# Fitting an antibody to a DUF4287 protein, swap by swap

A methionine on one of the target's helices lies against a tryptophan, an isoleucine and a tyrosine from the starting antibody. Its flexible, greasy side chain belongs to a DUF4287 domain-containing protein from the Bacteroidota/Chlorobiota group, and the binder is an Fv, a pair of heavy and light variable domains.

Target sequence: MSFQAYLDNIKAKTGKTPEDFQKLAEAKGLLEKGALKPTTKAGDIVQWLKEDFELGHGHAMAIYAWFKGKRE

Starting antibody: VH: QVQLVQSGAEVKKPGASVKVSCKASGYTFTSYAIHWVRQAPGQGLEWMGNIWPGINYINYAEKFKNRVTMTRDTSISTAYMELSRLRSDDTAVYYCARWDKNLGLDYWGQGTLVTVSS VL: DIVMTQSPLSLPVTPGEPASISCRSSQNLANLFGKIYLEWYLQKPGQSPQLLIYKVSNRFSGVPDRFSGSGSGTDFTLKISRVEAEDVGVYYCFQNDYPDNTFGQGTKVEIK

Every structure and every change in binding here is a computational prediction, unconfirmed by measurement. Antibody residues carry H: or L: for the heavy or light chain, and target residues have no prefix. Numbering runs sequentially along each chain. Each candidate is compared with the parent sequence, the best design up to that point.

In the starting model, the heavy chain's second binding loop, CDR-H2, covers that methionine, M61, and its neighbors, while CDR-H3 rests on H57. On the light chain, CDR-L1 lies along the helix from D44 to E51, and CDR-L3 meets K41, A42 and G43, where that helix begins.

## Candidate 1: L:F33→Y

Upon L:F33→Y, the complex is predicted to form about as readily as before. The phenylalanine in CDR-L1 lies against D44, Q47, W48 and E51. Tyrosine adds a hydroxyl to the ring and keeps only Q47 and W48, which suggests that these supply much of the useful packing. The parent sequence is unchanged.

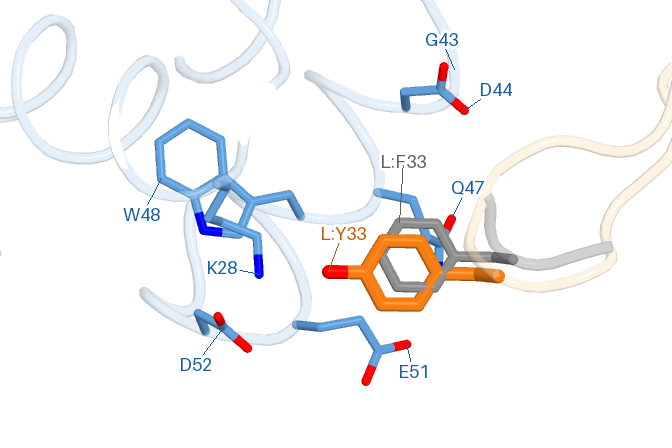
L:F33→Y near D44, Q47, W48 and E51, with the old side chain in gray, the new one in orange and target residues in blue. Dashes in these pictures mark polar contacts in a single prediction; only those that persist from model to model count as bonds in the text.

## Candidate 2: L:F33→I/L:D97→S

L:F33→I/L:D97→S is evaluated for its effect on binding, and the computed call is strongly unfavorable. In the parent sequence, L:D97 of CDR-L3 touches K41 and hydrogen-bonds to the backbone of A42 and G43. Serine is shorter and uncharged, while isoleucine takes away the aromatic ring beside W48. The variant cannot be placed reliably on the target, and either swap could be responsible.

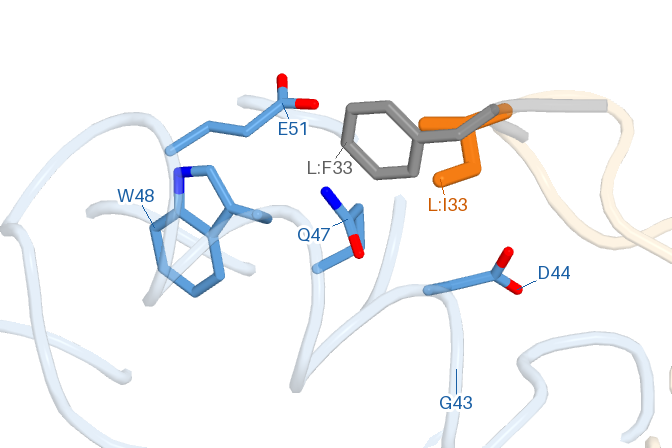
L:F33→I beside Q47, W48 and E51, with the variant overlaid on the parent's pose.

## Candidate 3: L:L32→I

All told, the L:L32→I variant is predicted to bind more weakly. The leucine nestles against the target's L30 and D44, with a backbone hydrogen bond to D44. Isoleucine is the same size but branches closer to the backbone, so shape may matter here beyond greasiness. With no dependable model of the new complex, that remains an inference.

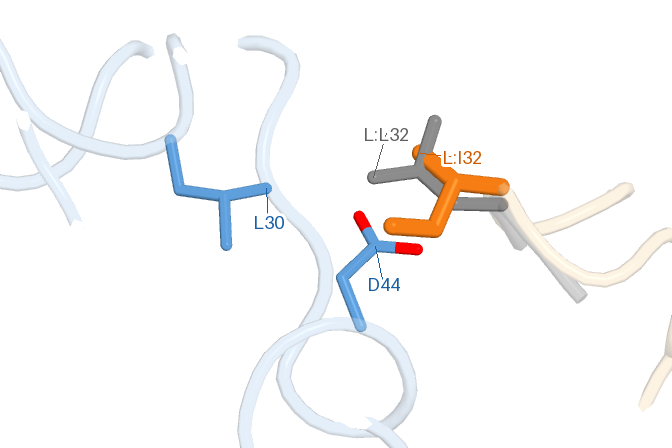
L:L32→I with target residues L30 and D44.

## Candidate 4: L:L32→M/L:D97→T

Once L:L32→M/L:D97→T is introduced, the antibody is expected to be a much weaker binder. Methionine puts a longer, floppier chain where leucine meets D44, and threonine removes the negative charge beside K41. The new contacts are uncertain, and the two effects cannot be separated.

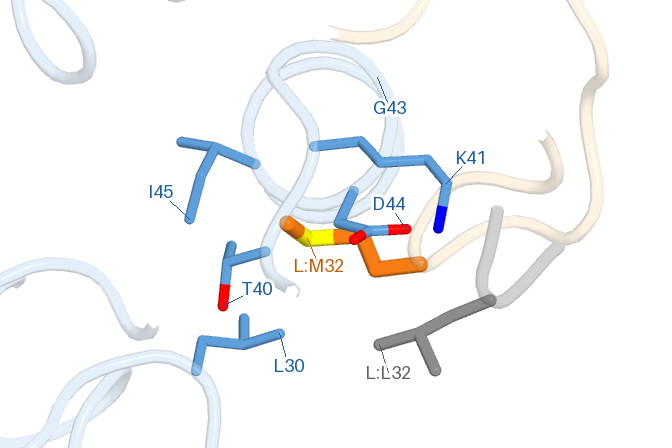
L:L32→M near the target's L30, K41 and D44, superimposed on the parent's pose.

## Candidate 5: H:Y57→S/L:D97→P

Upon H:Y57→S/L:D97→P, the modelled complex forms far less readily. H:Y57 in CDR-H2 spreads across M61, Y64, A65, K68 and K70, a surface serine is too small to cover. Proline at L:97 lacks both the carboxylate and a backbone NH, and it constrains the loop. Either could be costly, but no trustworthy bound structure emerges to show how.

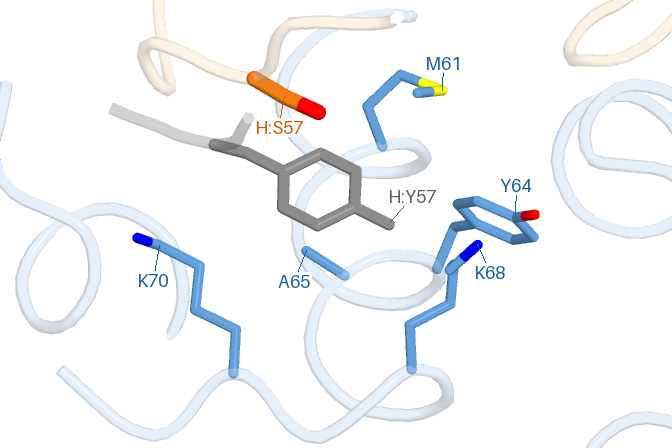
H:Y57→S with M61, Y64, A65, K68 and K70.

## Candidate 6: L:D97→Q

For L:D97→Q, the predicted effect on binding is strongly unfavorable. This time the aspartate changes alone. Its partners A42 and G43 sit at the start of a helix, where exposed backbone NH groups generally welcome a short, negatively charged side chain. Glutamine is longer and neutral, so it probably suits this spot poorly, although its placement is unresolved.

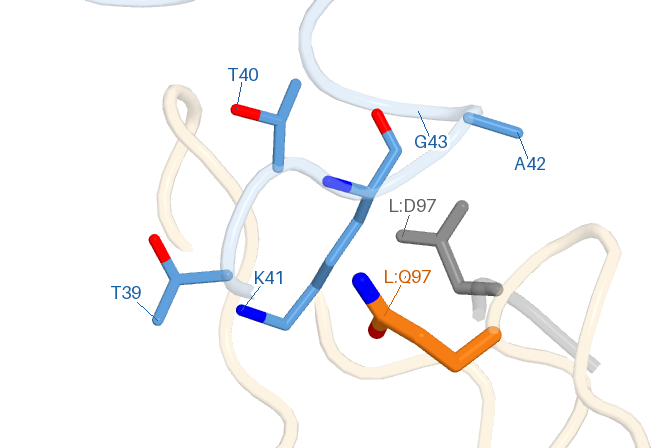
L:D97→Q beside K41, A42 and G43, shown in the parent's pose.

## Candidate 7: L:L29→K

All told, the L:L29→K variant is computed to bind far more weakly. The leucine only grazes K41 and the variant has no reliable pose, so contacts do not explain the loss. Leucine may support the shape of CDR-L1 from within, or a new positive charge may be unwelcome near K41.

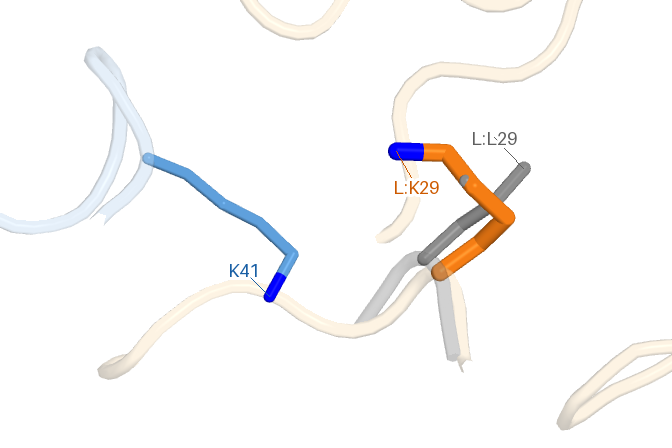
L:L29→K and the target's K41, with the variant overlaid on the parent's pose.

## Candidate 8: L:N31→S

Once L:N31→S is introduced, the antibody becomes a much weaker binder in the prediction. The asparagine makes only glancing contact with K41, G43 and D44, and where serine would sit is unclear. Such light contact hardly accounts for the result. Asparagine often braces loops through local hydrogen bonds, which a shorter serine might fail to make.

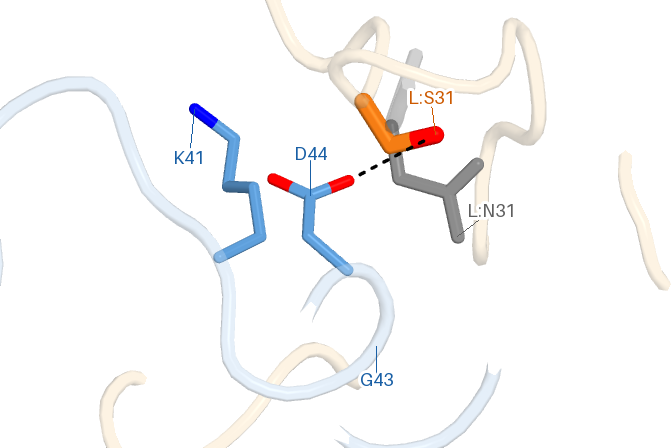
L:N31→S near K41, G43 and D44.

## Candidate 9: L:L32→G/L:D97→L

Upon L:L32→G/L:D97→L, the complex is expected to form far less readily. Glycine removes the side chain that meets the target's L30 and D44, while leucine at L:97 offers no side-chain hydrogen bonds to the start of the helix. Both are plausible costs, though the variant settles into no convincing arrangement and neither swap can be singled out.

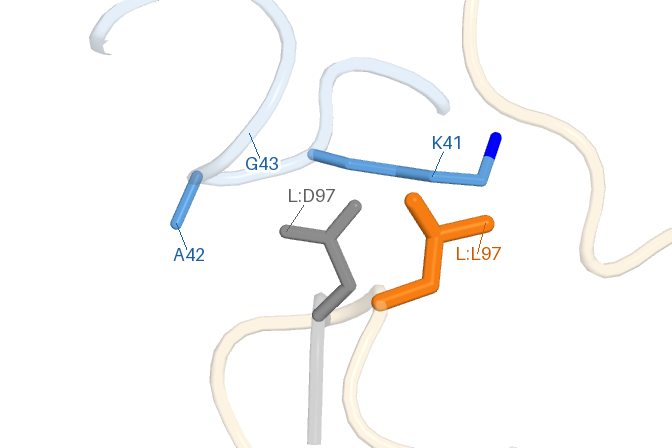
L:D97→L with K41, A42 and G43, superimposed on the parent's pose.

## Candidate 10: L:N31→Y

L:N31→Y is assessed for binding, and the computed call is strongly unfavorable. A bulky ring replaces the asparagine that skims K41, G43 and D44, and its own contacts cannot be established. Since a smaller and a larger residue both fare badly, the loop may depend on asparagine's particular size and hydrogen-bonding pattern.

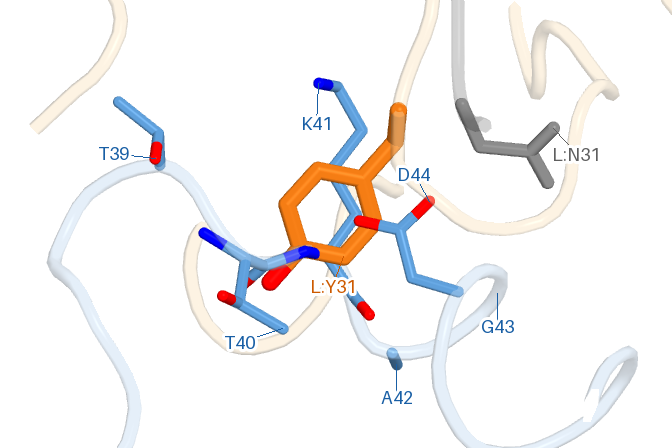
L:N31→Y beside the target stretch from T39 to D44, shown in the parent's pose.

## Candidate 11: H:I55→A/H:Y57→G

All told, the H:I55→A/H:Y57→G variant is predicted to bind far more weakly. H:I55 fits a hydrophobic patch made of F3, Y6, M61 and A62, and H:Y57 covers the adjoining surface. Trimming both probably leaves much of this area uncovered, though the new geometry is too uncertain to read. The starting design remains the parent sequence.

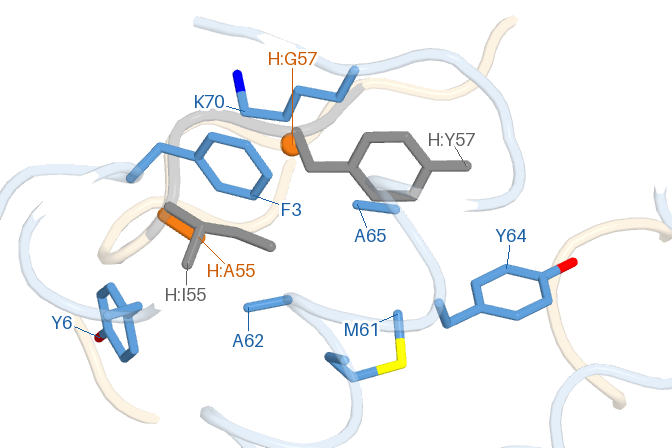
H:I55→A/H:Y57→G near F3, Y6, M61 and Y64, overlaid on the parent's pose.

## Candidate 12: L:P99→D

Once L:P99→D is introduced, the antibody is predicted to become a much tighter binder. The proline in CDR-L3 merely brushes T40, Y64 and K68, whereas aspartate presses against Y64 and hydrogen-bonds to it. A carboxylate is a good partner for a tyrosine hydroxyl, and the positive charge of nearby K68 may help.

Other contacts shift too. The backbone hydrogen bond to K41 passes from L:A30 to L:N28, and H:W52 loses touch with H57. L:D97 now packs against A42 and trades its backbone-to-backbone bond for a different hydrogen bond to that residue's backbone. Some of the gain may therefore come from the loops resettling. This candidate becomes the parent sequence.

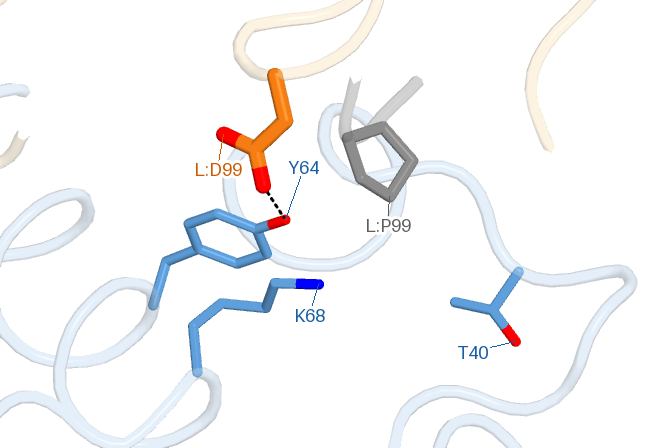
L:P99→D with T40, Y64 and K68.

## Candidate 13: H:I55→W

Upon H:I55→W, the modelled complex forms less readily. Tryptophan keeps the contacts with F3, Y6, M61 and A62 and also leans on A65 and K70. However, the backbone hydrogen bond to K70 disappears, and H:Y57 comes away from Y64 and K68. The larger ring seems to gain its reach at its neighbor's expense.

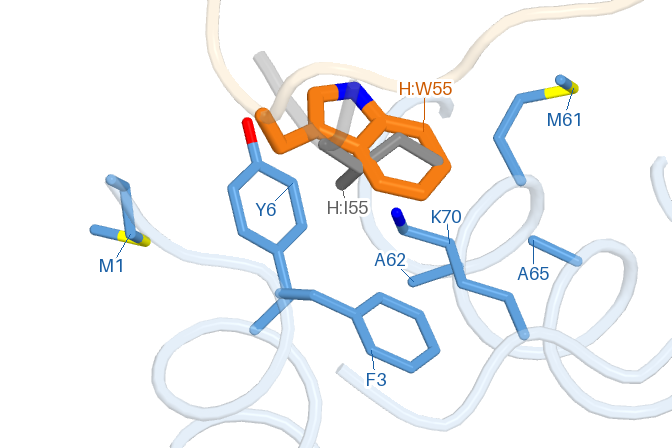
H:I55→W among F3, Y6, M61, A62, A65 and K70.

## Candidate 14: H:I55→P/H:K101→R

For H:I55→P/H:K101→R, the computed verdict on binding is strongly unfavorable. Proline retains M61 and A62 but gives up F3, Y6 and the bond to K70. Nearby, H:N56 loses its own bond to K70, and H:Y57 parts from K68 and K70. In CDR-H3, arginine rests on H57 as lysine does, but brings its positive charge close to K50. A distorted loop and charge repulsion could each contribute.

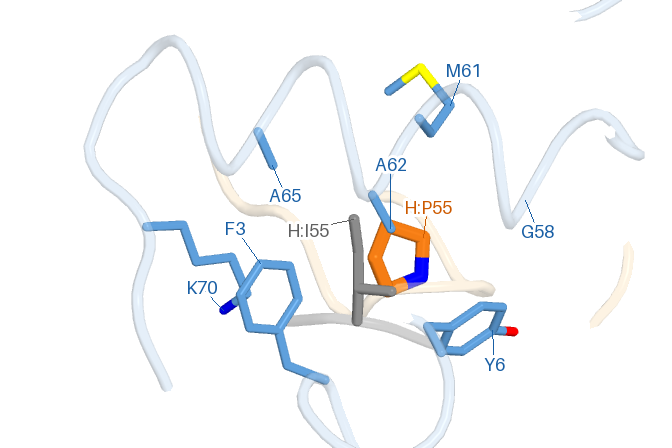
H:I55→P with F3, Y6, M61, A62 and K70.

## Candidate 15: L:D97→Y

All told, the L:D97→Y variant is expected to bind far more weakly. Tyrosine still touches K41, but the packing against A42 and the hydrogen bonds to the A42 and G43 backbone are gone. Together with the glutamine result, this suggests that the start of the helix calls for a compact, charged hydrogen-bond acceptor.

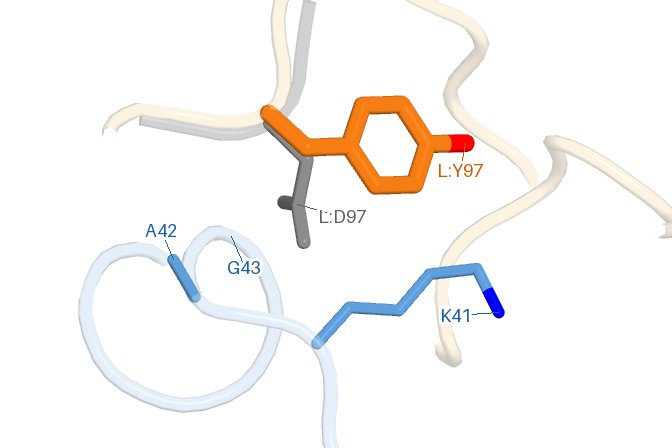
L:D97→Y beside K41, A42 and G43.

## Candidate 16: L:A30→G

Once L:A30→G is introduced, predicted binding is neither appreciably tighter nor weaker. Alanine in the current parent sequence scarcely reaches K41, and the same holds for glycine. The methyl group apparently adds little, and the swap is not carried forward.

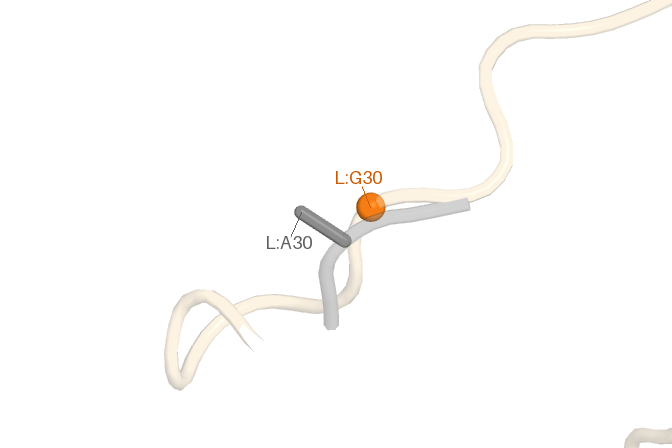
L:A30→G, with no target residue near enough to be drawn.

## Candidate 17: H:W52→Y/L:F33→Y

Upon H:W52→Y/L:F33→Y, the complex is predicted to form more readily. Tyrosine at H:52 keeps tryptophan's contact with M61, and either ring is a natural partner for methionine's sulfur. Tyrosine at L:33 holds on to Q47 and W48 while exchanging D44 for E51, and L:N31 settles against G43.

L:F33→Y alone makes little difference in candidate 1, but that design lacks L:D99, and H:W52→Y is not tested by itself. The credit therefore goes to the pair, and both swaps enter the parent sequence.

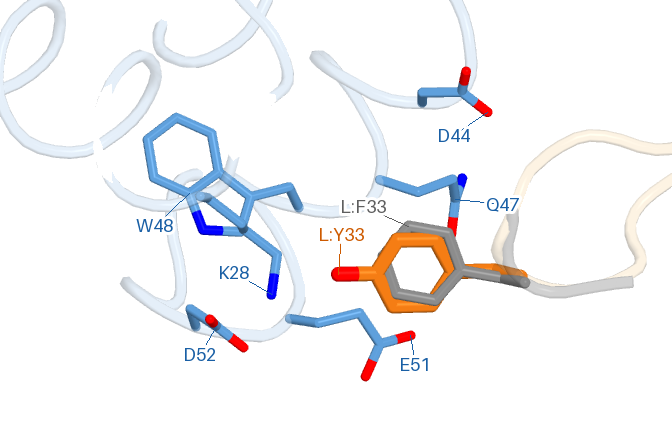
L:F33→Y near D44, Q47, W48 and E51.

## Candidate 18: L:L32→F/L:Y98→D

L:L32→F/L:Y98→D is evaluated for its effect on binding, and the predicted call is strongly unfavorable. L:Y98, which starts out against K41, by now lies across A42, G43, V46, H57 and M61. Aspartate keeps only a faint touch on A42, and its charge is a poor match for this largely nonpolar surface. Phenylalanine at L:32 preserves the packing and backbone bond with D44 and adds the target's L30, while L:Y33 loses E51. The contacts point toward the missing tyrosine, but neither swap is isolated, and neither is kept.

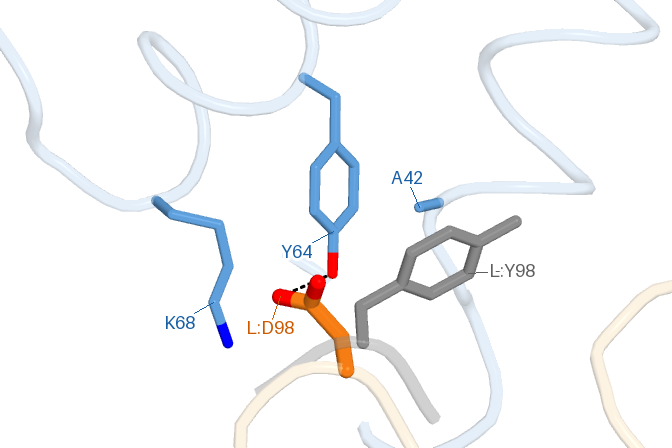
L:Y98→D with A42, Y64 and K68, with the parent binder overlaid on the new pose.

## The resulting design

The best design overall is candidate 17, which carries H:W52→Y/L:F33→Y/L:P99→D. It is predicted to bind far better than the starting antibody, and its interface is modelled with confidence. In that model, L:D99 also forms a salt bridge with K68, and L:Y37 hydrogen-bonds to Q47.

Final antibody: VH: QVQLVQSGAEVKKPGASVKVSCKASGYTFTSYAIHWVRQAPGQGLEWMGNIYPGINYINYAEKFKNRVTMTRDTSISTAYMELSRLRSDDTAVYYCARWDKNLGLDYWGQGTLVTVSS VL: DIVMTQSPLSLPVTPGEPASISCRSSQNLANLYGKIYLEWYLQKPGQSPQLLIYKVSNRFSGVPDRFSGSGSGTDFTLKISRVEAEDVGVYYCFQNDYDDNTFGQGTKVEIK

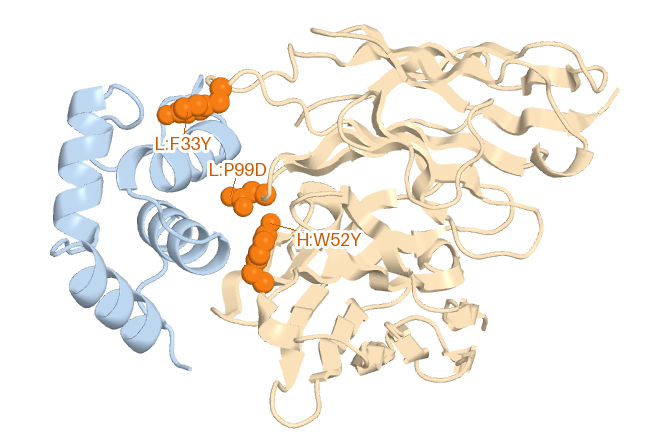
The whole final complex, with the target in pale blue, the binder in pale orange and side chains that differ from the start as orange spheres.

## What this target wants from a binder

Around M61, the predictions favor hydrophobic cover of the right size: an aromatic ring at H:52, isoleucine at H:55 against F3 and Y6, and tyrosine at H:57 along the helix. They also favor a CDR-H2 that keeps its backbone hydrogen bonds to K70. Tryptophan at H:55 is disfavored, as are the paired swaps that shrink H:55 or H:57 or put proline in this loop.

In CDR-L3, the favored pattern is a tyrosine between two aspartates. L:D97 engages the backbone of A42 and G43, L:Y98 reaches across to V46, H57 and M61, and L:D99 pairs with Y64 and K68. Aspartate at L:99 brings the largest predicted gain, while every candidate that replaces L:D97 fares far worse.

In CDR-L1, the predictions favor an aromatic residue at L:33 against Q47 and W48, leucine at L:32 beside D44, and leaving L:L29 and L:N31 alone. Sparse contact is a poor guide to which positions are free to change: L:30 tolerates glycine, but the swaps tried on either side of it carry large predicted costs.